# Substitutions in a minibinder against a Leptospira immunity protein

The target is an immunity protein 63 domain-containing protein from Leptospira.

Target sequence: MKPNTIISQVKKKLQELNVSISISSNLEEEGLCVDKDFWGYYHFKYIERGKASTDRKTKDPNDIFYWLYQSATFENACKYELIHRIEKQDFRRILFEKQLSLLKSIGIEYYERRKKEISDTLVNYPYSDSV

Starting binder sequence: MKKERALELLNEIEREFRKLSRAKKPSAKNRARRRIDRLIEELAEILEDKGVIGLLIEAGDSVNLPAAKFYFKRLIEELN

In silico complex, binder last:
Amino acid sequence: MKPNTIISQVKKKLQELNVSISISSNLEEEGLCVDKDFWGYYHFKYIERGKASTDRKTKDPNDIFYWLYQSATFENACKYELIHRIEKQDFRRILFEKQLSLLKSIGIEYYERRKKEISDTLVNYPYSDSV
Amino acid sequence: MKKERALELLNEIEREFRKLSRAKKPSAKNRARRRIDRLIEELAEILEDKGVIGLLIEAGDSVNLPAAKFYFKRLIEELN
């Protein structure tokens, strides 16, 4: 599957949920970027200041769908938490709950994958509410 | 000033994560990670929320670093 096809499908789905995503169309624009190399590997990157700051490689287009959805919903959830902040509660509670809710609306497979990632993070960095 | 120090820390954390992402030698990676840990711990103390540590550690080594920076910048601007 071509990278532009993946991005177009992701944008359409996110638009249905009123979730924005920042996609770089060239090295001078900041945002997410997906390339496919000559060997069939997808490269998932973030472009800033004319350079790719991160590069994840995969042959599986489902990883690219997930990473795009995960990044867009993460940013949306950050903005959501800023508005709905609960004092003396670990801010990650609202943030992660919002992200998971959005991902579940997109597809159960994305929800499950992110839920596992969050669970793994909480093993090392458990929630810490102030009392 | 807590606000000014917190913004300074956030910018330093971002710079160290960029160094980490570009570092090729293990020694440079270790040095950047040690600095990141200390900077994040200080920021978490200023924000009085240890959730900062978990979020920045997860987001910083990913494409989510810019969104996380924006988020924390807004939190810091609400201080005092």

Every structure and every change in binding described here comes from computation, not from measurement.

1. Provided Ile57Leu and Leu75Glu are both present, the binder's hold on the target is predicted to loosen. Binder position 57 touches target Tyr125 with either side chain. In helix 4, binder Leu75 lies against target Leu82 and Arg85, whereas glutamate leaves Leu82, forms a salt bridge with Arg85 and meets target Phe91. The ion pair may not repay the lost nonpolar contact, although neither substitution is tested alone. The starting sequence remains the working design.

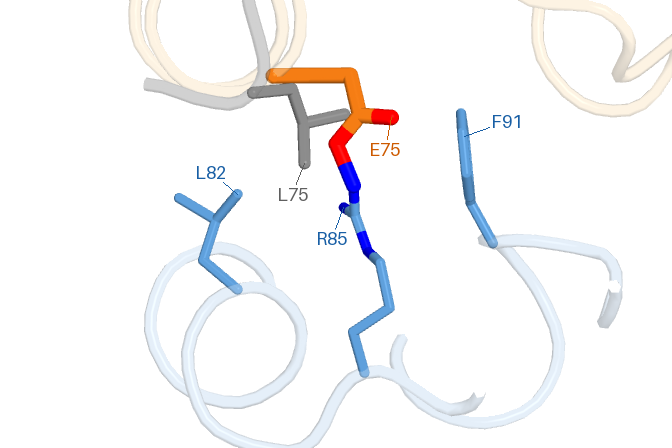
Leu75Glu, with the old side chain in gray, the new one in orange, and target Leu82, Arg85 and Phe91 in blue. Dashes in these pictures mark polar contacts in a single prediction; the discussion ignores those that don't recur across predictions.

2. Ile53Phe with Ile57Val is expected to leave binding about as it is. Both positions lie in binder helix 3 and touch target Tyr125 before and after. Either this contact tolerates different hydrophobic shapes, or the larger and smaller replacements offset each other. Neither is kept.

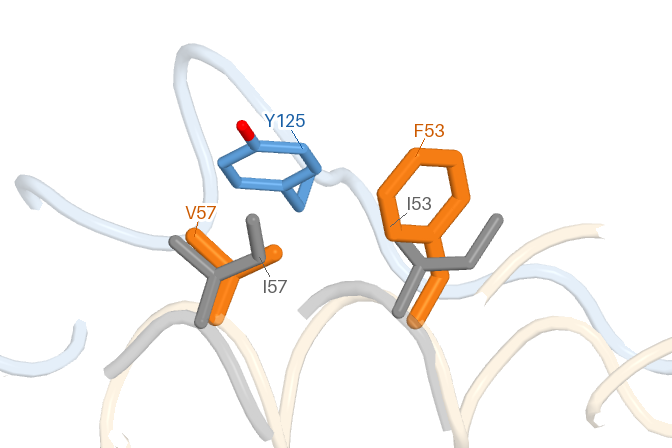
Ile53Phe and Ile57Val beside target Tyr125.

3. The predicted grip of the candidate carrying Gly54Phe and Ala68Lys loosens sharply. Binder Gly54 only grazes the target, while phenylalanine presses against target Arg92 and Tyr125, and binder Ile53 loses its contact with that tyrosine. Binder Lys68 brings a charged side chain up to target Phe74. Crowding and the cost of shielding a charge from water are both plausible causes, and the pair is dropped.

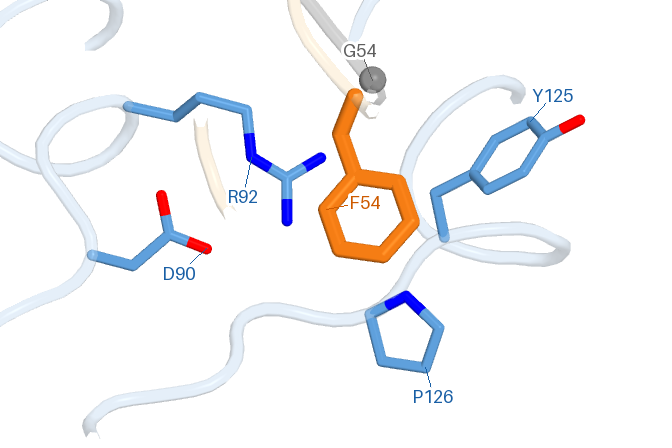
Gly54Phe among target Asp90, Arg92, Tyr125 and Pro126.

4. With Glu58Asp present, the binder's modelled hold stays about the same. The shorter acid in helix 3 keeps the salt bridge to target Arg114, gives up a hydrogen bond to target Thr121 and meets target Phe96. Elsewhere, contacts form with target Arg56 while a salt bridge to target Glu48 disappears. These exchanges appear to balance, and the working design keeps its glutamate.

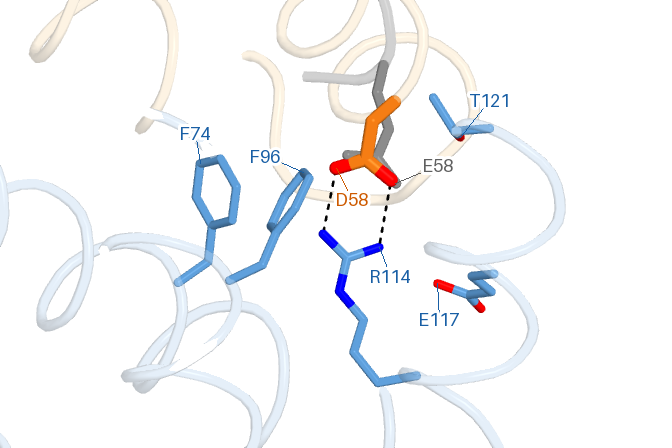
Glu58Asp with target Phe96, Arg114, Glu117 and Thr121.

5. Gly51Ala is expected to improve binding. Glycine at this position in helix 3 hardly reaches target Asp90, Phe91 and Arg92, but the added methyl group rests on the Phe91 ring. Binder Asp61 and Val63 also gain contacts with target Arg56, as Val63 leaves target Leu32 and Tyr46. Alanine probably fills a small gap, and it may also steady the helix. This candidate becomes the working design.

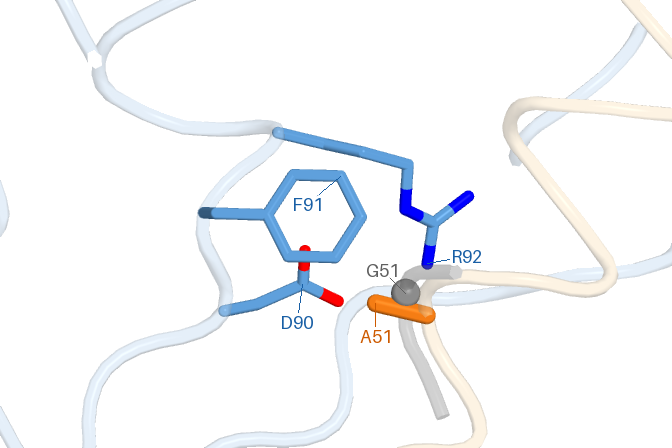
Gly51Ala beside target Asp90, Phe91 and Arg92.

6. The computed grip of the Ala51Glu variant loosens greatly. Glutamate still touches target Phe91, but it also extends to target Asp90, placing two negative charges close together. Repulsion is a likely cause, perhaps compounded by the greater bulk. Binder Ala51 stays.

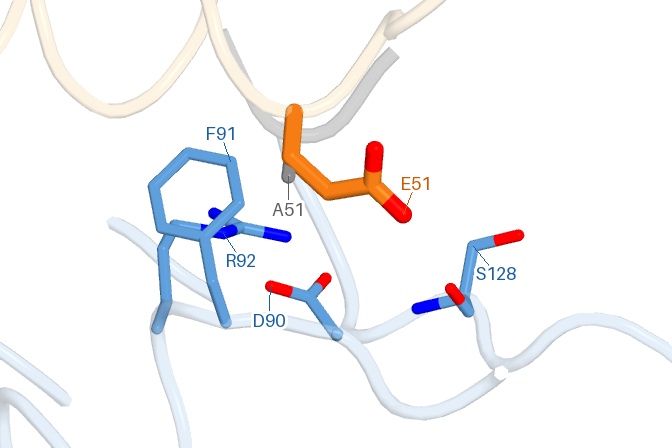
Ala51Glu with target Asp90, Phe91, Arg92 and Ser128.

7. Provided Leu55Asn is present, the binder's hold is predicted to be far weaker. Binder Leu55 projects from helix 3 into a largely hydrophobic pocket lined by target Phe74, Phe91, Arg92, Leu95 and Phe96. Of these, asparagine reaches only Phe91 and Arg92. It seems to leave the pocket underfilled while placing a polar amide in nonpolar surroundings, and the leucine is retained.

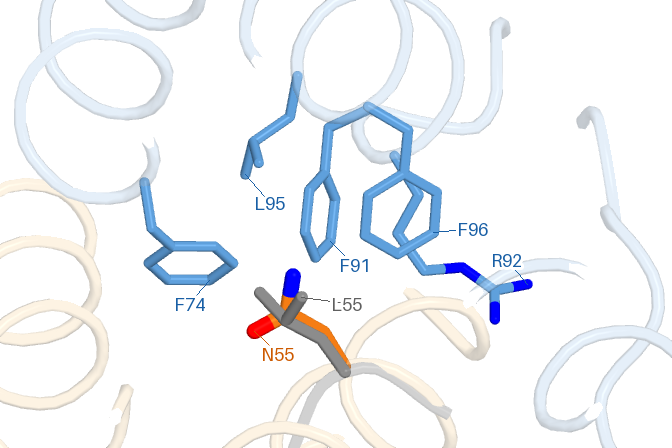
Leu55Asn among target Phe74, Phe91, Arg92, Leu95 and Phe96.

8. Leu55Ile with Ala67Tyr is expected to weaken binding greatly. Isoleucine is as hydrophobic as leucine but branches nearer the backbone, and it loses target Phe74 and Leu95. In helix 4, the new tyrosine adds contacts with target Tyr46 and Ser71, while binder Val63 parts from target Arg56 and Trp67. A poorer fit in the pocket, a loop displaced by the large ring, or both could be responsible. Neither substitution is carried forward.

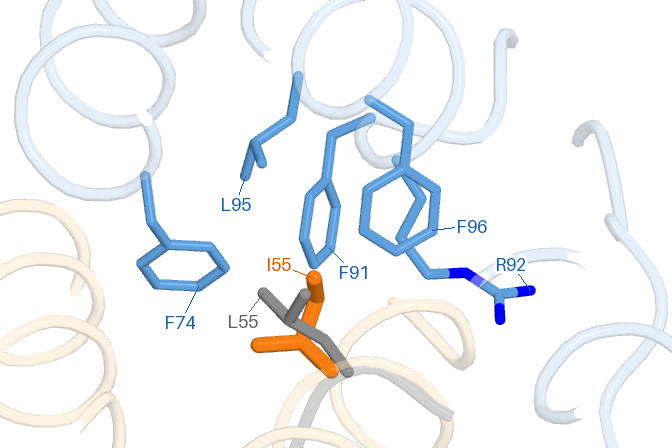
Leu55Ile among target Phe74, Phe91, Arg92, Leu95 and Phe96.

9. The predicted grip of the Val63Arg variant loosens sharply. In the loop between helices 3 and 4, binder Val63 nestles against target Phe44, Arg56 and Trp67. Arginine leaves the aromatic rings and lies along target Thr54 and Arg56, close to the positive charge of the latter. The backbone hydrogen bond from binder Asp61 to target Arg56 also goes. Lost hydrophobic contact and repulsion probably act together, and valine stays.

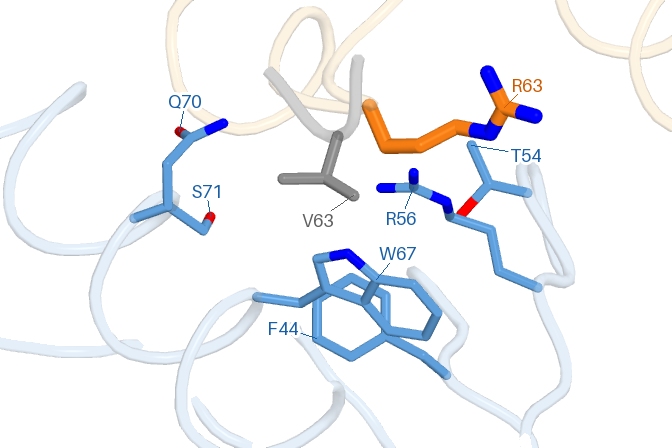
Val63Arg with target Phe44, Thr54, Arg56 and Trp67.

10. With Val52Phe and Gly54Ala present, the binder's modelled hold is essentially unchanged. Binder position 52 only brushes target Phe91, even with the larger ring. Binder Ala54 gains contact with target Tyr125 as binder Ile53 loses it, which suggests an exchange with little net benefit. The working design stays as it is.

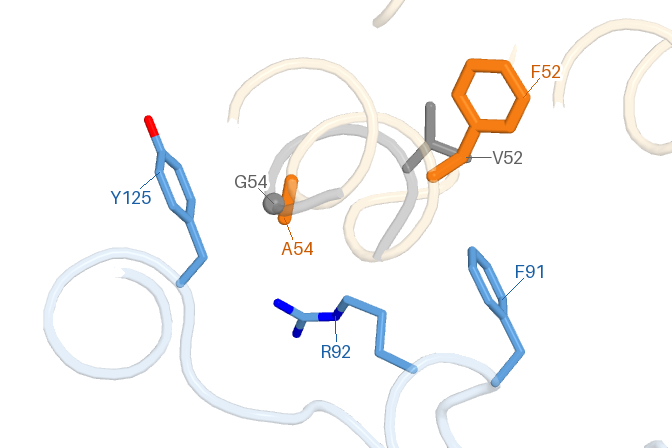
Val52Phe and Gly54Ala with target Phe91, Arg92 and Tyr125.

11. Pro26Lys is expected to leave binding much as it is. The position lies in binder helix 2, where neither residue makes lasting contact with the target, so the new charge presumably has nothing to act on. The substitution is not adopted.

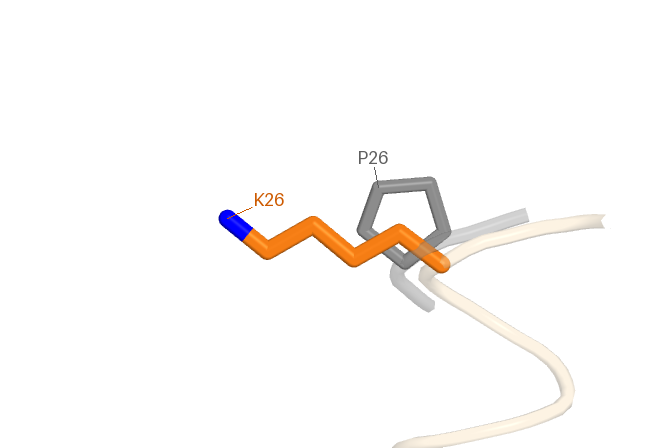
Pro26Lys, with no target residue near enough to be drawn.

12. The computed grip of the Arg74Gln variant neither tightens nor loosens appreciably. Both side chains lean from helix 4 onto target Leu82. The contact probably relies on the methylene groups they share and has little need of the positive charge. The working design keeps arginine.

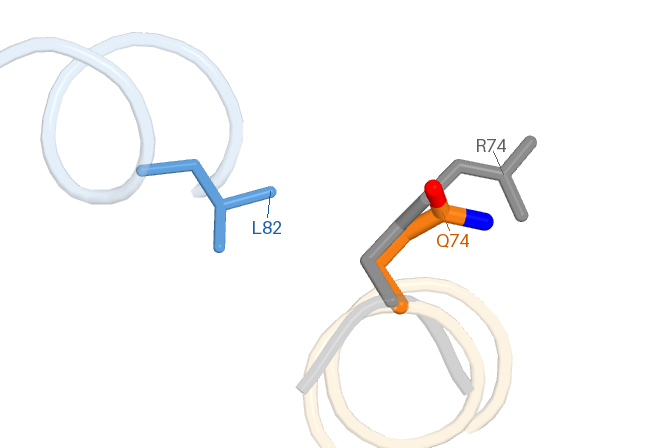
Arg74Gln beside target Leu82.

13. Provided Ala51Trp and Gly54Val are both present, the binder's hold is predicted to loosen greatly. Tryptophan spreads over target Asp90, Phe91 and Arg92, and valine meets target Tyr125. Meanwhile binder Ile53 loses that tyrosine, and binder Leu55 loses target Arg92 and Phe96. The added bulk may prop helix 3 away from the pocket, although the share of each substitution is unknown. Both are discarded.

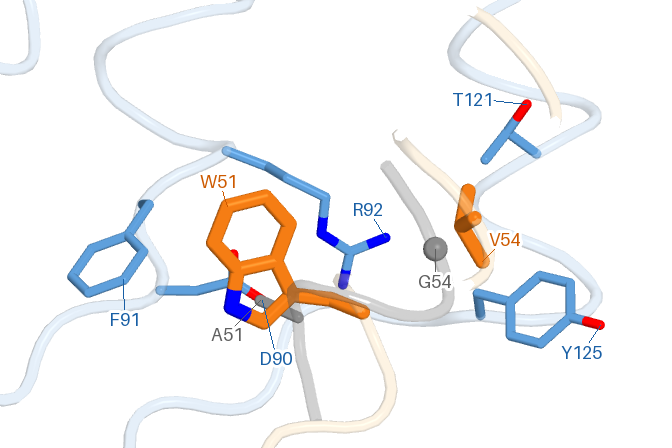
Ala51Trp and Gly54Val with target Asp90, Phe91, Arg92 and Tyr125.

14. Glu14Met with Ser62Glu is expected to weaken binding greatly. In helix 1, methionine removes a negative charge near target Glu48 but finds no steady contact. In the loop, glutamate reaches target Thr54, where serine only skimmed target Arg56 and Gln70. Binder Asp61 gains a salt bridge to target Arg56 but also approaches the like charge of target Glu117. These mixed changes do not explain so large a loss, and the pair is set aside.

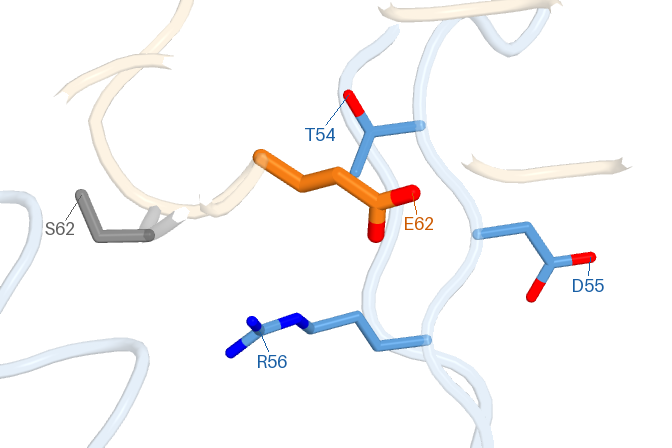
Ser62Glu with target Thr54, Asp55 and Arg56, the old binder superimposed on the new pose.

15. The predicted grip of the candidate carrying Glu58Asp and Ser62Thr tightens. Binder Asp58 keeps the salt bridge to target Arg114, trades target Thr121 for Phe96 and no longer sits near the negative charge of target Glu117. Binder Thr62 makes a backbone hydrogen bond to target Arg56, perhaps because its branched side chain restrains the loop. Glu58Asp alone is neutral in candidate 4, which points toward threonine or the combination, but that comparison lacks Ala51 and cannot settle the credit. Both substitutions join Gly51Ala in the working design.

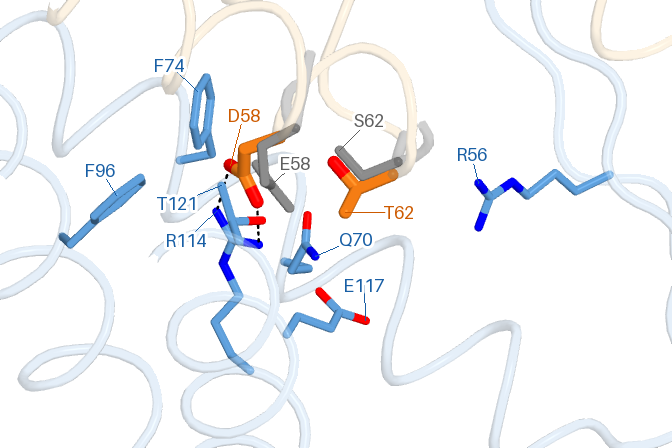
Glu58Asp and Ser62Thr with target Arg56, Phe96, Arg114 and Glu117.

16. With Val63Gly and Tyr71His present, the binder's modelled hold loosens. Glycine gives up target Phe44 and Trp67 and scarcely reaches target Arg56. In helix 4, binder Tyr71 lies against target Cys78, Leu82 and Phe91 and hydrogen-bonds to target Glu81 and Arg85. Histidine adds a hydrogen bond to the backbone of that cysteine but loses target Phe91 and Arg85. Either smaller residue could account for the decline, and neither is kept.

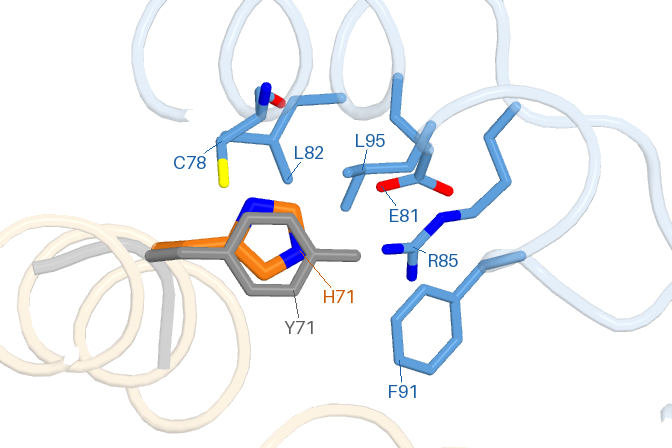
Tyr71His among target Cys78, Glu81, Leu82, Arg85 and Phe91.

17. Leu55Glu with Asp61Ser is expected to weaken binding severely. Glutamate brings a charge into the hydrophobic pocket and loses target Phe74 and Phe96. Serine, at the end of helix 3, lacks the backbone hydrogen bond that aspartate makes to target Arg56. The result for Leu55Asn suggests that disturbing the pocket could suffice, although serine may contribute. The working design is unchanged.

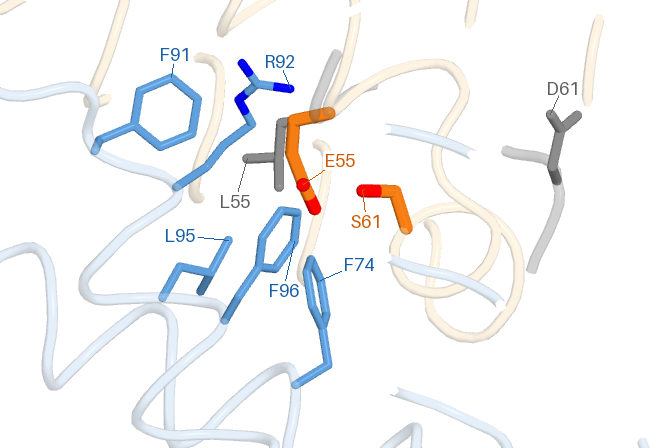
Leu55Glu and Asp61Ser with target Phe74, Phe91, Arg92, Leu95 and Phe96.

18. The computed grip of the candidate carrying Tyr71Met and Phe72Lys loosens. Methionine keeps target Phe91 but loses target Cys78 and Leu82, along with the hydrogen bonds to target Glu81 and Arg85. Binder Phe72 also rests on target Phe91, whereas lysine finds no stable partner. The binder shifts on the target, and new contacts from helix 1 apparently fail to make up for those lost from helix 4. Both aromatic residues are retained.

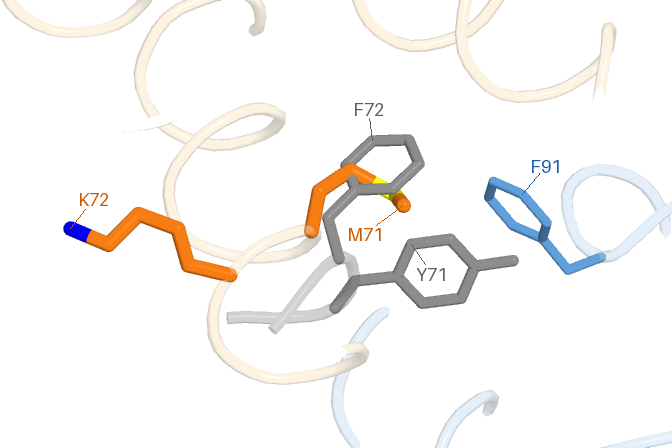
Tyr71Met and Phe72Lys beside target Phe91, the old binder superimposed on the new pose.

19. Provided Asn64Arg is present, the binder's hold is predicted to loosen greatly. Binder Asn64, in the loop, hydrogen-bonds to target Gln70 and touches target Phe74. Arginine preserves both interactions and adds a salt bridge to target Glu117, but it also runs up against the positive charge of target Arg114. Binder Asp61 and Thr62 lose their backbone hydrogen bonds to target Arg56, and binder Val63 leaves target Trp67. Repulsion and a disturbed loop probably outweigh the new ion pair, and asparagine stays.

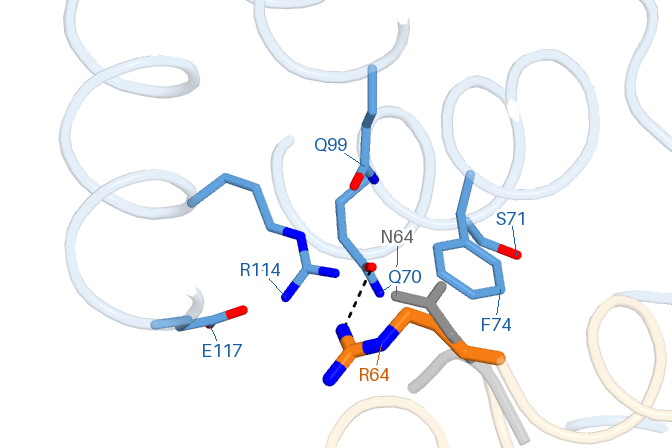
Asn64Arg with target Gln70, Phe74, Arg114 and Glu117.

The best design overall is candidate 15, which carries Gly51Ala, Glu58Asp and Ser62Thr. It is predicted to bind far better than the starting sequence, and its interface is modelled with confidence.

Final binder sequence: MKKERALELLNEIEREFRKLSRAKKPSAKNRARRRIDRLIEELAEILEDKAVIGLLIDAGDTVNLPAAKFYFKRLIEELN

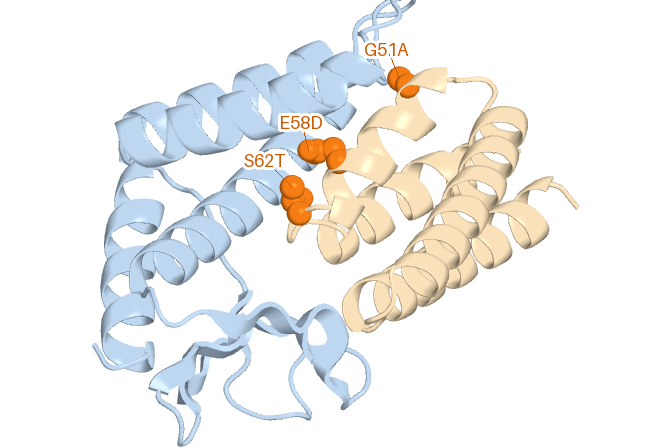
The whole final complex, with the target in pale blue, the binder in pale orange and the side chains that differ from the start as orange spheres.

The predictions favor a binder whose helices 3 and 4 cover the hydrophobic surface around target Phe74, Phe91, Leu95 and Phe96. Leucine at binder position 55 fills the pocket there, and every candidate that replaces it fares far worse. Binder Tyr71 combines ring contacts with hydrogen bonds to target Glu81 and Arg85, and binder Phe72 adds cover over target Phe91, although neither is varied alone. Binder position 51 does best with alanine, and position 54 appears safest as glycine or alanine.

Around the binder's connecting loop, the predictions favor Asp58 facing target Arg114 together with Thr62 beside target Arg56, followed by the compact hydrophobic Val63 and the neutral polar Asn64. Binder positions 26 and 74 tolerate the substitutions tried. The features to avoid are a polar or charged residue at binder position 55, an acid at 51 next to target Asp90, added bulk at 51 and 54, and arginine at 63 or 64 near the target's own arginines. In these models, a new salt bridge is a poor bargain when it costs established hydrophobic contacts or backbone hydrogen bonds.